Scientist: The target is a dehydratase from Actinomycetota, with this sequence: MTVGRQFVTQRRTITESDVVAFAGLSGDFNPLHVDETFAAEGPFGQRVVHGLLVLSIATGLRQQSGVFFGVVRAFAEMKNWAFKRPVFMGDTVIVVTTIVASRPTSKPGQGIVEQRVDVVNQHGEIVQTGTFVTIIAGRPA

The starting design is a 90-residue minibinder: SNDAEAYEDYAKKMLELGIFYMVKQGQKERLMEMAENDPEGLFDETIKMMEENGVAMESMVEYIKENKDAFVEYIKEDKDKIFSKPKDRQ

Structure prediction before any mutation:
Amino acid sequence: MTVGRQFVTQRRTITESDVVAFAGLSGDFNPLHVDETFAAEGPFGQRVVHGLLVLSIATGLRQQSGVFFGVVRAFAEMKNWAFKRPVFMGDTVIVVTTIVASRPTSKPGQGIVEQRVDVVNQHGEIVQTGTFVTIIAGRPA
Amino acid sequence: SNDAEAYEDYAKKMLELGIFYMVKQGQKERLMEMAENDPEGLFDETIKMMEENGVAMESMVEYIKENKDAFVEYIKEDKDKIFSKPKDRQ
Repeated sequence: MTVGRQFVTQRRTITESDVVAFAGLSGDFNPLHVDETFAAEGPFGQRVVHGLLVLSIATGLRQQSGVFFGVVRAFAEMKNWAFKRPVFMGDTVIVVTTIVASRPTSKPGQGIVEQRVDVVNQHGEIVQTGTFVTIIAGRPA
Repeated sequence: SNDAEAYEDYAKKMLELGIFYMVKQGQKERLMEMAENDPEGLFDETIKMMEENGVAMESMVEYIKENKDAFVEYIKEDKDKIFSKPKDRQ
């Protein structure tokens, strides 16, 4: 993985079905996410997608891209993850990954890659961002 | 506009959401009176409720706490908006 290299995923629209399924899976039935009557009276005027659902979808988009296929041994750390803007049902996201550091470990053929990960909506706005640290299979010198 | 302004707007809405949760528990009149007479107390109670109930991510709550004076001023200046429903705003 070359420092400075950038990868962009396919687009995905986040739906009501996604939110309902995530509420059921996670147990997070906060009315902000699942009660349209409650949410309509609140500050956002509509239901808000769970922040962790957006992050989960982002990891799925990265997996589907194939860029990391067969080389990622571990997702070691998520650093400084920020939820910068609300996400609503009907919003479409992509994930933009930029390689910011790449270094070997003490184990031959293994490396650590630090990646800036930006979740970007249909308006080009960053809605979530942070750093993923992954352990990868490197090539021996 | 820029990412810093967008985050501040988002943080204001998260504080409003905290207040809104307490309003929906039947506390509207008391909270409106606090916004008028003790906005710092309203801020403190809202933060406590948000922390106890996981209303926002910890980093957002810390941002709001670190900028308390600005958010207390927001409560003082925009209390009518904060306690109105979006559909009632014109």

How does it sit on the target?

Colleague: All structures and binding changes here are computed predictions, not laboratory measurements. The binder mainly uses helix 1. Its Y10 lies against target F44 and the loop from F83 to P86, while its D3 forms a salt bridge with target R85 and its Y7 meets target K84. Binder K13 and M14 cover target F44, binder E16 touches target P43, and binder L17 reaches target L32 and P43.

Further along, binder F20, Y21 and K24 gather around target F38. From the binder's loops, M57 meets target F83, and K85 and P86 reach target E41.

Scientist: Are F20A and S59A together expected to increase the binder's affinity?

Colleague: No; a large decrease is expected, with no reliable pose. Binder F20 spreads its ring over target F38, E41, G42 and P43, whereas S59, in helix 4, only grazes target W81. Losing the ring is the likelier cause, though the substitutions aren't separated.

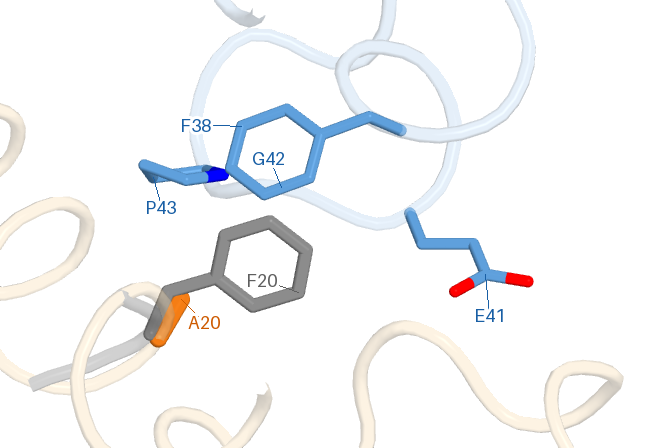
F20A, with the variant laid onto the earlier pose, showing the old side chain in gray, the new in orange, and target F38, E41, G42 and P43 in blue. The close-ups each come from a single predicted structure, whose polar contacts are dashed; the description keeps to bonds found in a majority of the models.

Scientist: Does the variant with Y10R and K85M still hold on as well?

Colleague: No, it is predicted to hold on far less well, and its placement is uncertain. Arginine replaces the ring beside target K84 and R85, which may repel it. Methionine cannot keep binder K85's salt bridge to target E41. Either could hurt.

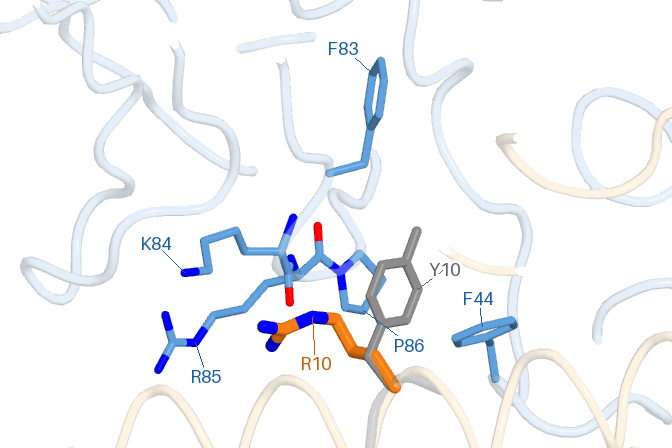
Y10R laid onto the earlier pose, beside target F44, F83, K84, R85 and P86.

Scientist: Estimate whether P86W improves, impairs or maintains binding.

Colleague: It likely maintains it. The binder's loop proline rests against target E41 and G42, while tryptophan hydrogen-bonds to the backbone of that E41. This may be an even trade, and the starting design remains the running best.

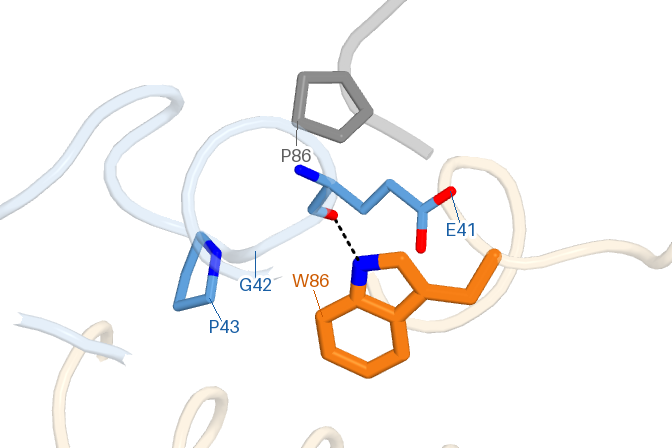
P86W near target E41, G42 and P43, with the old binder laid onto the new pose.

Scientist: Should N2F with Y21A raise affinity?

Colleague: No; a steep fall is expected, without a dependable pose. Binder N2, early in helix 1, only brushes target R85. Binder Y21 hydrogen-bonds to target N30 and lies against it and F38. Alanine lacks both hydroxyl and ring, making that substitution the stronger suspect.

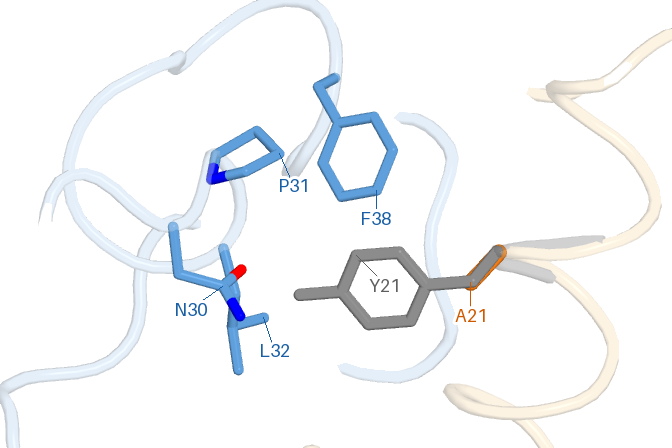
Y21A laid onto the earlier pose, with target N30, P31, L32 and F38.

Scientist: With A6W and Y21L, does the binder keep its grip?

Colleague: No, its predicted grip is much weaker, and no clear pose emerges. Leucine is hydrophobic but cannot hydrogen-bond to target N30. Tryptophan also adds bulk to helix 1 where binder A6 skims target K84 and R85, so the blame may be shared.

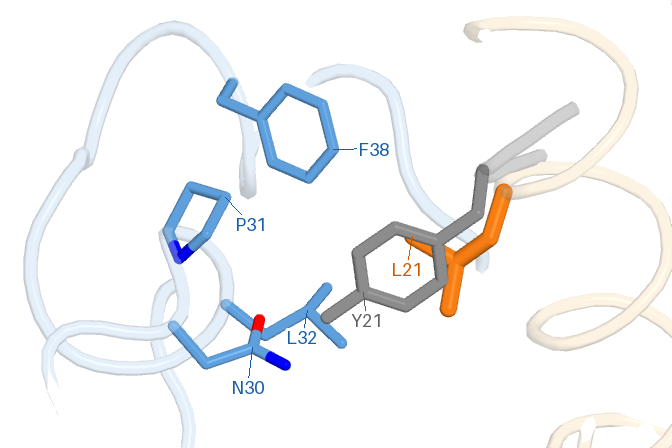
Y21L beside target N30, P31, L32 and F38.

Scientist: What is your estimate for K13E with F20W?

Colleague: They likely impair binding severely, leaving no trustworthy pose. Glutamate shortens the side chain lying on target F44 and reverses its charge. Tryptophan is aromatic, but may fit poorly between target F38 and P43. Neither effect is isolated.

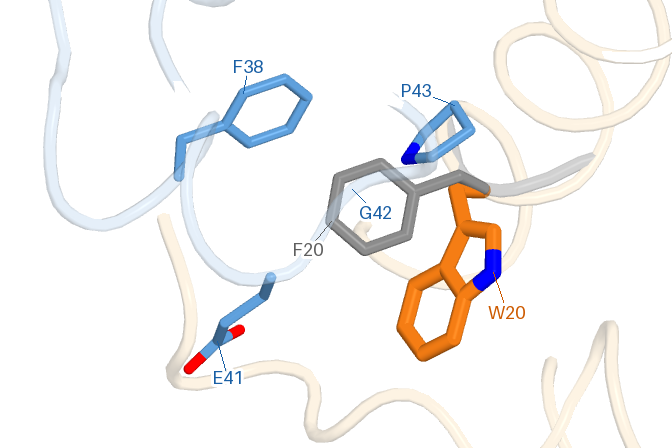
F20W laid onto the earlier pose, against target F38, E41, G42 and P43.

Scientist: Are M49Y and Y74F expected to increase affinity?

Colleague: Yes, an increase is expected, and this becomes the running best. Binder positions 49, in helix 3, and 74, in helix 4, make no lasting contact with the target before or after, so contacts don't explain it. Adding a ring at one and removing a hydroxyl at the other might help the binder's own packing.

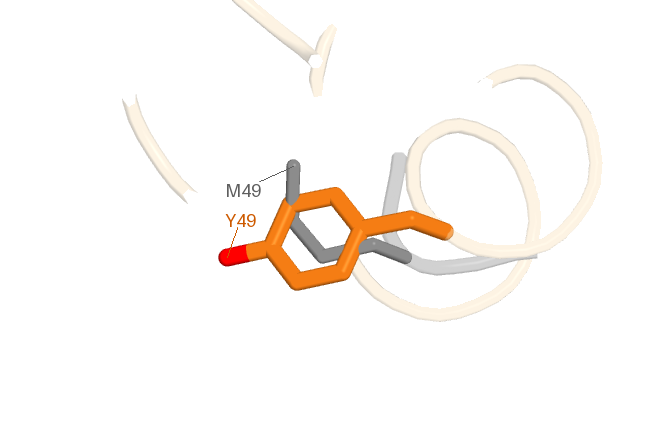
M49Y, with no target residue close enough to draw.

Scientist: Add E16Q and M57S to that. Does it hold on as well as before?

Colleague: Yes, and the prediction is better still, so both carry forward. Binder Q16 lies against target P43 as glutamate did, and the smaller loop residue S57 still meets target F83. A hydrogen bond that binder K13 had gained to the backbone of target P43 disappears. Removing a charge or making the loop more polar might help, but the contacts offer no clear reason.

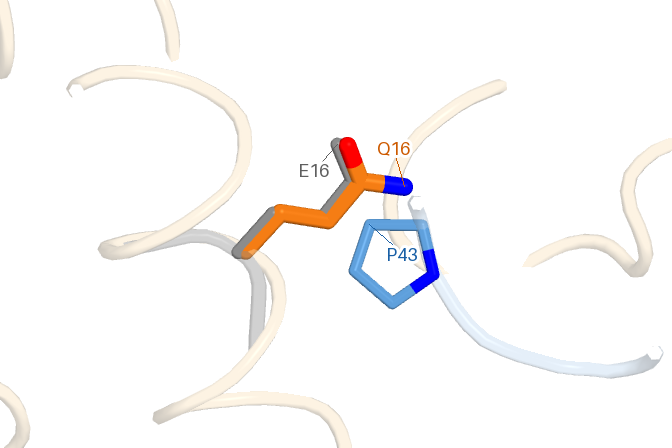
E16Q next to target P43.

Scientist: Would F20K alone improve, impair or maintain binding?

Colleague: It likely impairs it greatly, and the binder can't be placed reliably. This isolates binder position 20. Although lysine could in principle pair with target E41, a flexible, charged chain apparently cannot replace a flat ring across target F38, G42 and P43.

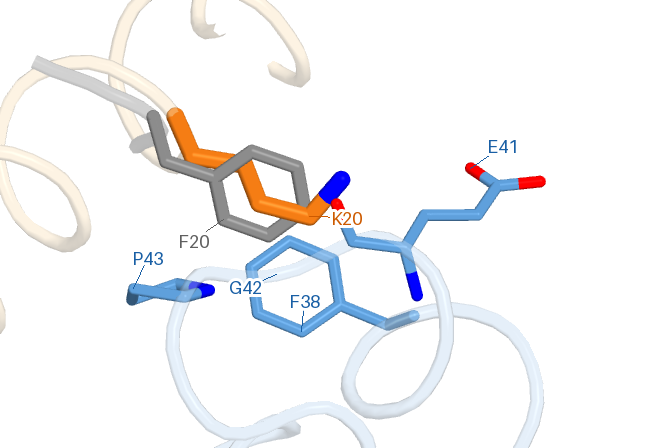
F20K among target F38, E41, G42 and P43.

Scientist: Is A6F expected to strengthen binding?

Colleague: No; a large loss is expected. Binder A6 scarcely reaches target R85, whereas phenylalanine presses against it. That added contact doesn't explain the loss; perhaps the bulk disturbs how helix 1 settles.

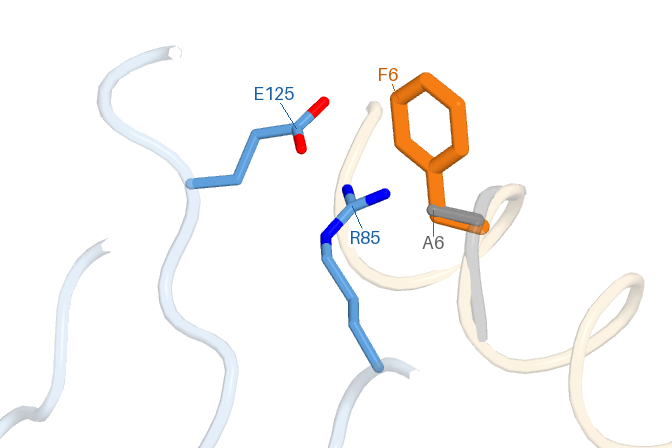
A6F near target R85 and E125.

Scientist: Does a variant with A6E and F20R hold on as well as the running best?

Colleague: No, the modelled hold is far poorer, with no credible pose. Glutamate at binder position 6 might seem suited to nearby target R85, but arginine removes the ring covering target F38 and P43. Given F20K, I suspect the latter substitution.

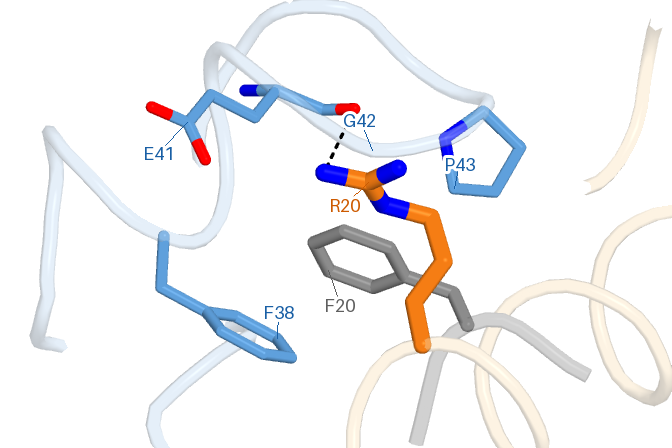
F20R with target F38, E41, G42 and P43.

Scientist: How do you estimate Y7S with P86V affects binding?

Colleague: It likely impairs it badly. Binder S7 hydrogen-bonds to target K84 in place of tyrosine's packing, and V86 only grazes target E41, where proline rested. Elsewhere, binder M14 leaves target F44, and binder S57 leaves target F83.

Binder K13 regains its hydrogen bond to the backbone of target P43, and binder K87 meets target E41, hydrogen-bonding through its own backbone. These gains apparently don't repay the lost packing.

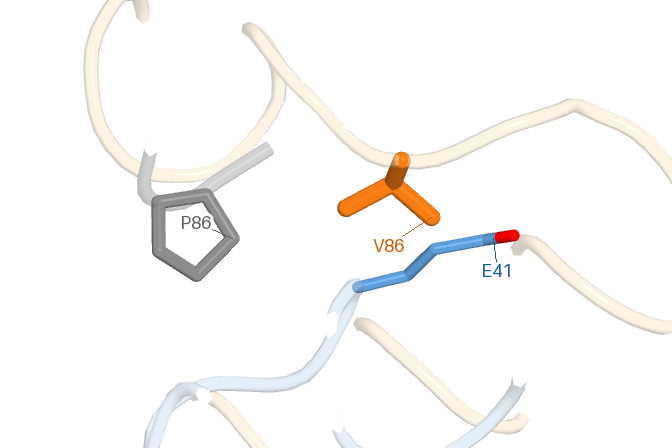
P86V beside target E41, with the old binder laid onto the new pose.

Scientist: Should D3S with Y10W increase affinity?

Colleague: No; a sharp decrease is expected, and the pose is unresolved. Serine gives up the salt bridge to target R85. Tryptophan may not fit tyrosine's place against target F44, K84, R85 and P86. Both are plausible causes.

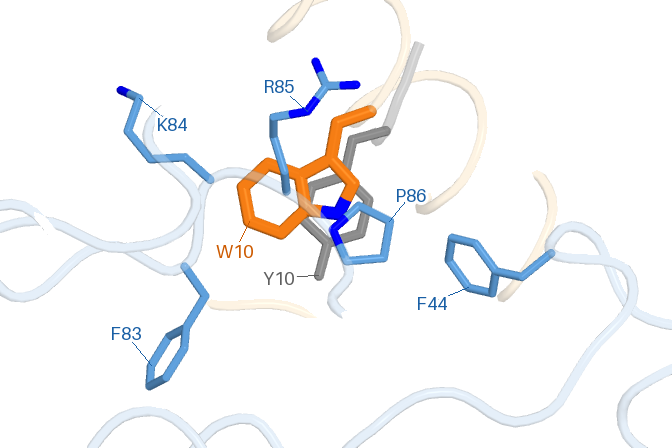
Y10W against target F44, F83, K84, R85 and P86.

Scientist: Does the M60I and K85Y variant keep its hold?

Colleague: No, it is predicted to hold much less well. Binder position 60, in helix 4, just brushes target F83 either way. Binder Y85 still touches target E41 but loses the salt bridge. That charge pair may matter here, or branched isoleucine may unsettle the helix.

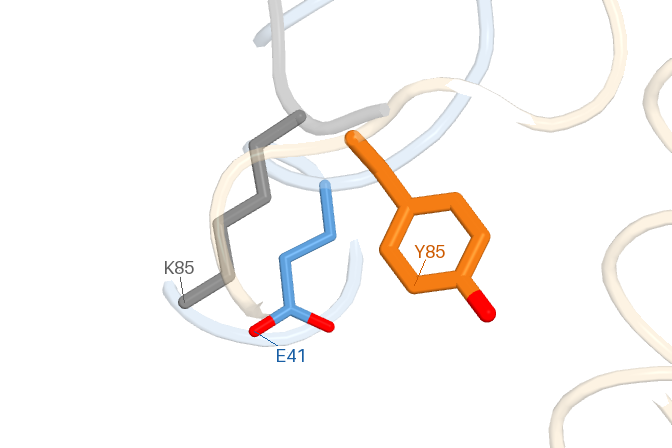
K85Y next to target E41.

Scientist: Estimate the effect of D3S with Y21H.

Colleague: Binding is likely much impaired, with no convincing placement. The salt bridge to target R85 is again removed, and the shorter histidine may not reach target N30 and F38 as tyrosine does. D3S hasn't appeared alone, so its share is unknown.

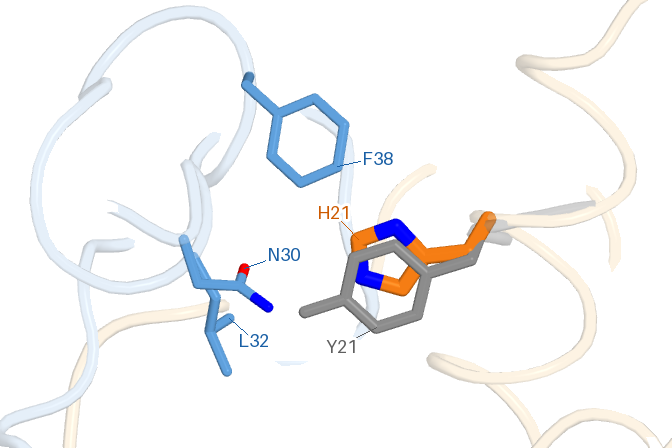
Y21H laid onto the earlier pose, near target N30, L32 and F38.

Scientist: Is higher affinity expected from Y7D with F20R?

Colleague: No, far lower affinity is expected, and the pose is uncertain. Aspartate could in principle pair with target K84, and arginine with target E41. Yet each displaces an aromatic ring, suggesting that matching charges is a poor exchange for this packing.

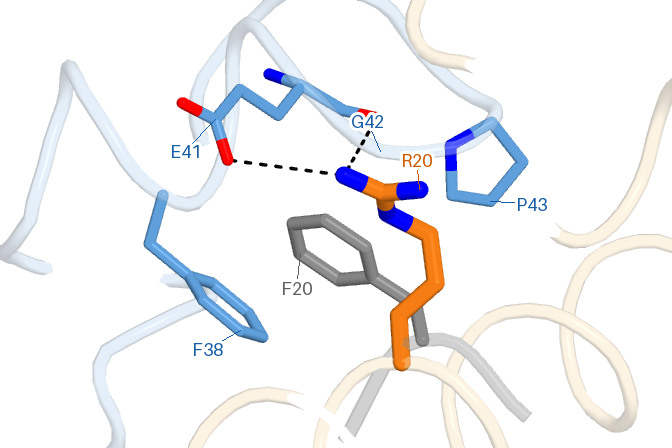
F20R beside target F38, E41, G42 and P43.

Scientist: Does the Q16W variant still hold onto the target as well?

Colleague: Yes, it is predicted to hold even better, and becomes the running best. Binder W16 stays against target P43, and aromatic faces often pack well on proline rings, which may explain the gain. Binder R89 also picks up a hydrogen bond to the backbone of target E41, while binder S57 loses touch with target F83.

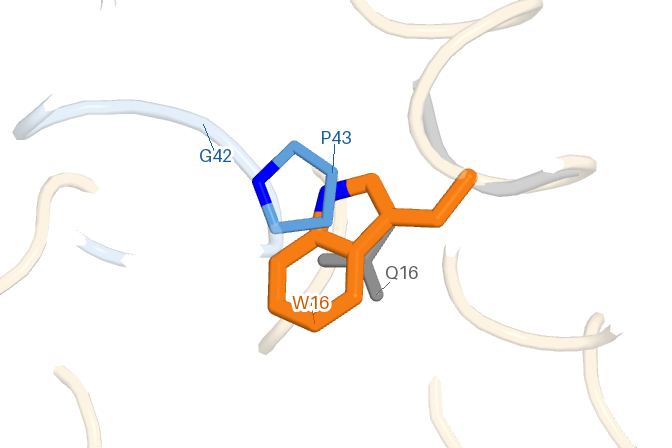
Q16W beside target G42 and P43.

Scientist: Which design is best overall?

Colleague: The one carrying E16W, M49Y, M57S and Y74F relative to the start. It is predicted to bind far better, with a confidently modelled interface. Its sequence is: SNDAEAYEDYAKKMLWLGIFYMVKQGQKERLMEMAENDPEGLFDETIKYMEENGVASESMVEYIKENKDAFVEFIKEDKDKIFSKPKDRQ

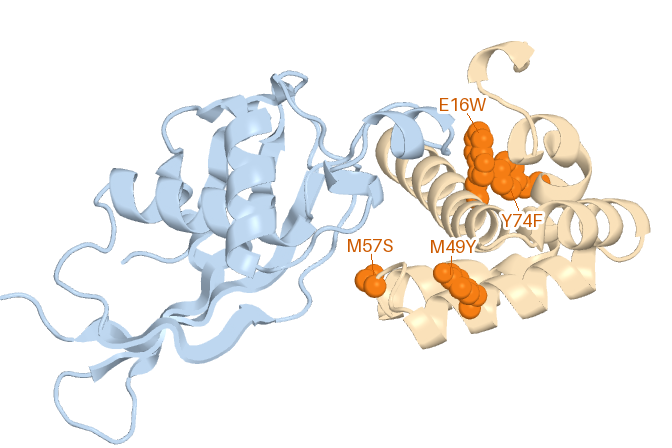
The final complex, with the target pale blue, the binder pale orange and side chains that differ from the start as orange spheres.

Scientist: So what does this target want from a binder?

Colleague: The predictions favor a helix with well-fitted aromatic side chains: binder Y10 between target F44 and the K84 to P86 loop, F20 across target F38 and E41 to P43, Y21 hydrogen-bonding to target N30, and W16 on target P43. Single substitutions support F20 and W16; the case for Y10 and Y21 rests on contacts and paired changes.

Around them, the favored design keeps binder Y7 on target K84, binder K13 and M14 on target F44, and hydrophobic L17 against target L32 and P43. Acidic binder D3 pairs with target R85, basic K24 pairs with target E41, and binder R89 hydrogen-bonds to the target backbone at E41 and G42. Away from the interface, binder Y49 and F74 are favored as a pair.

The predictions argue against bulky rings at binder position 6, trading the interface aromatics for small or charged residues, and assuming that a larger ring or an extra hydrogen bond must help.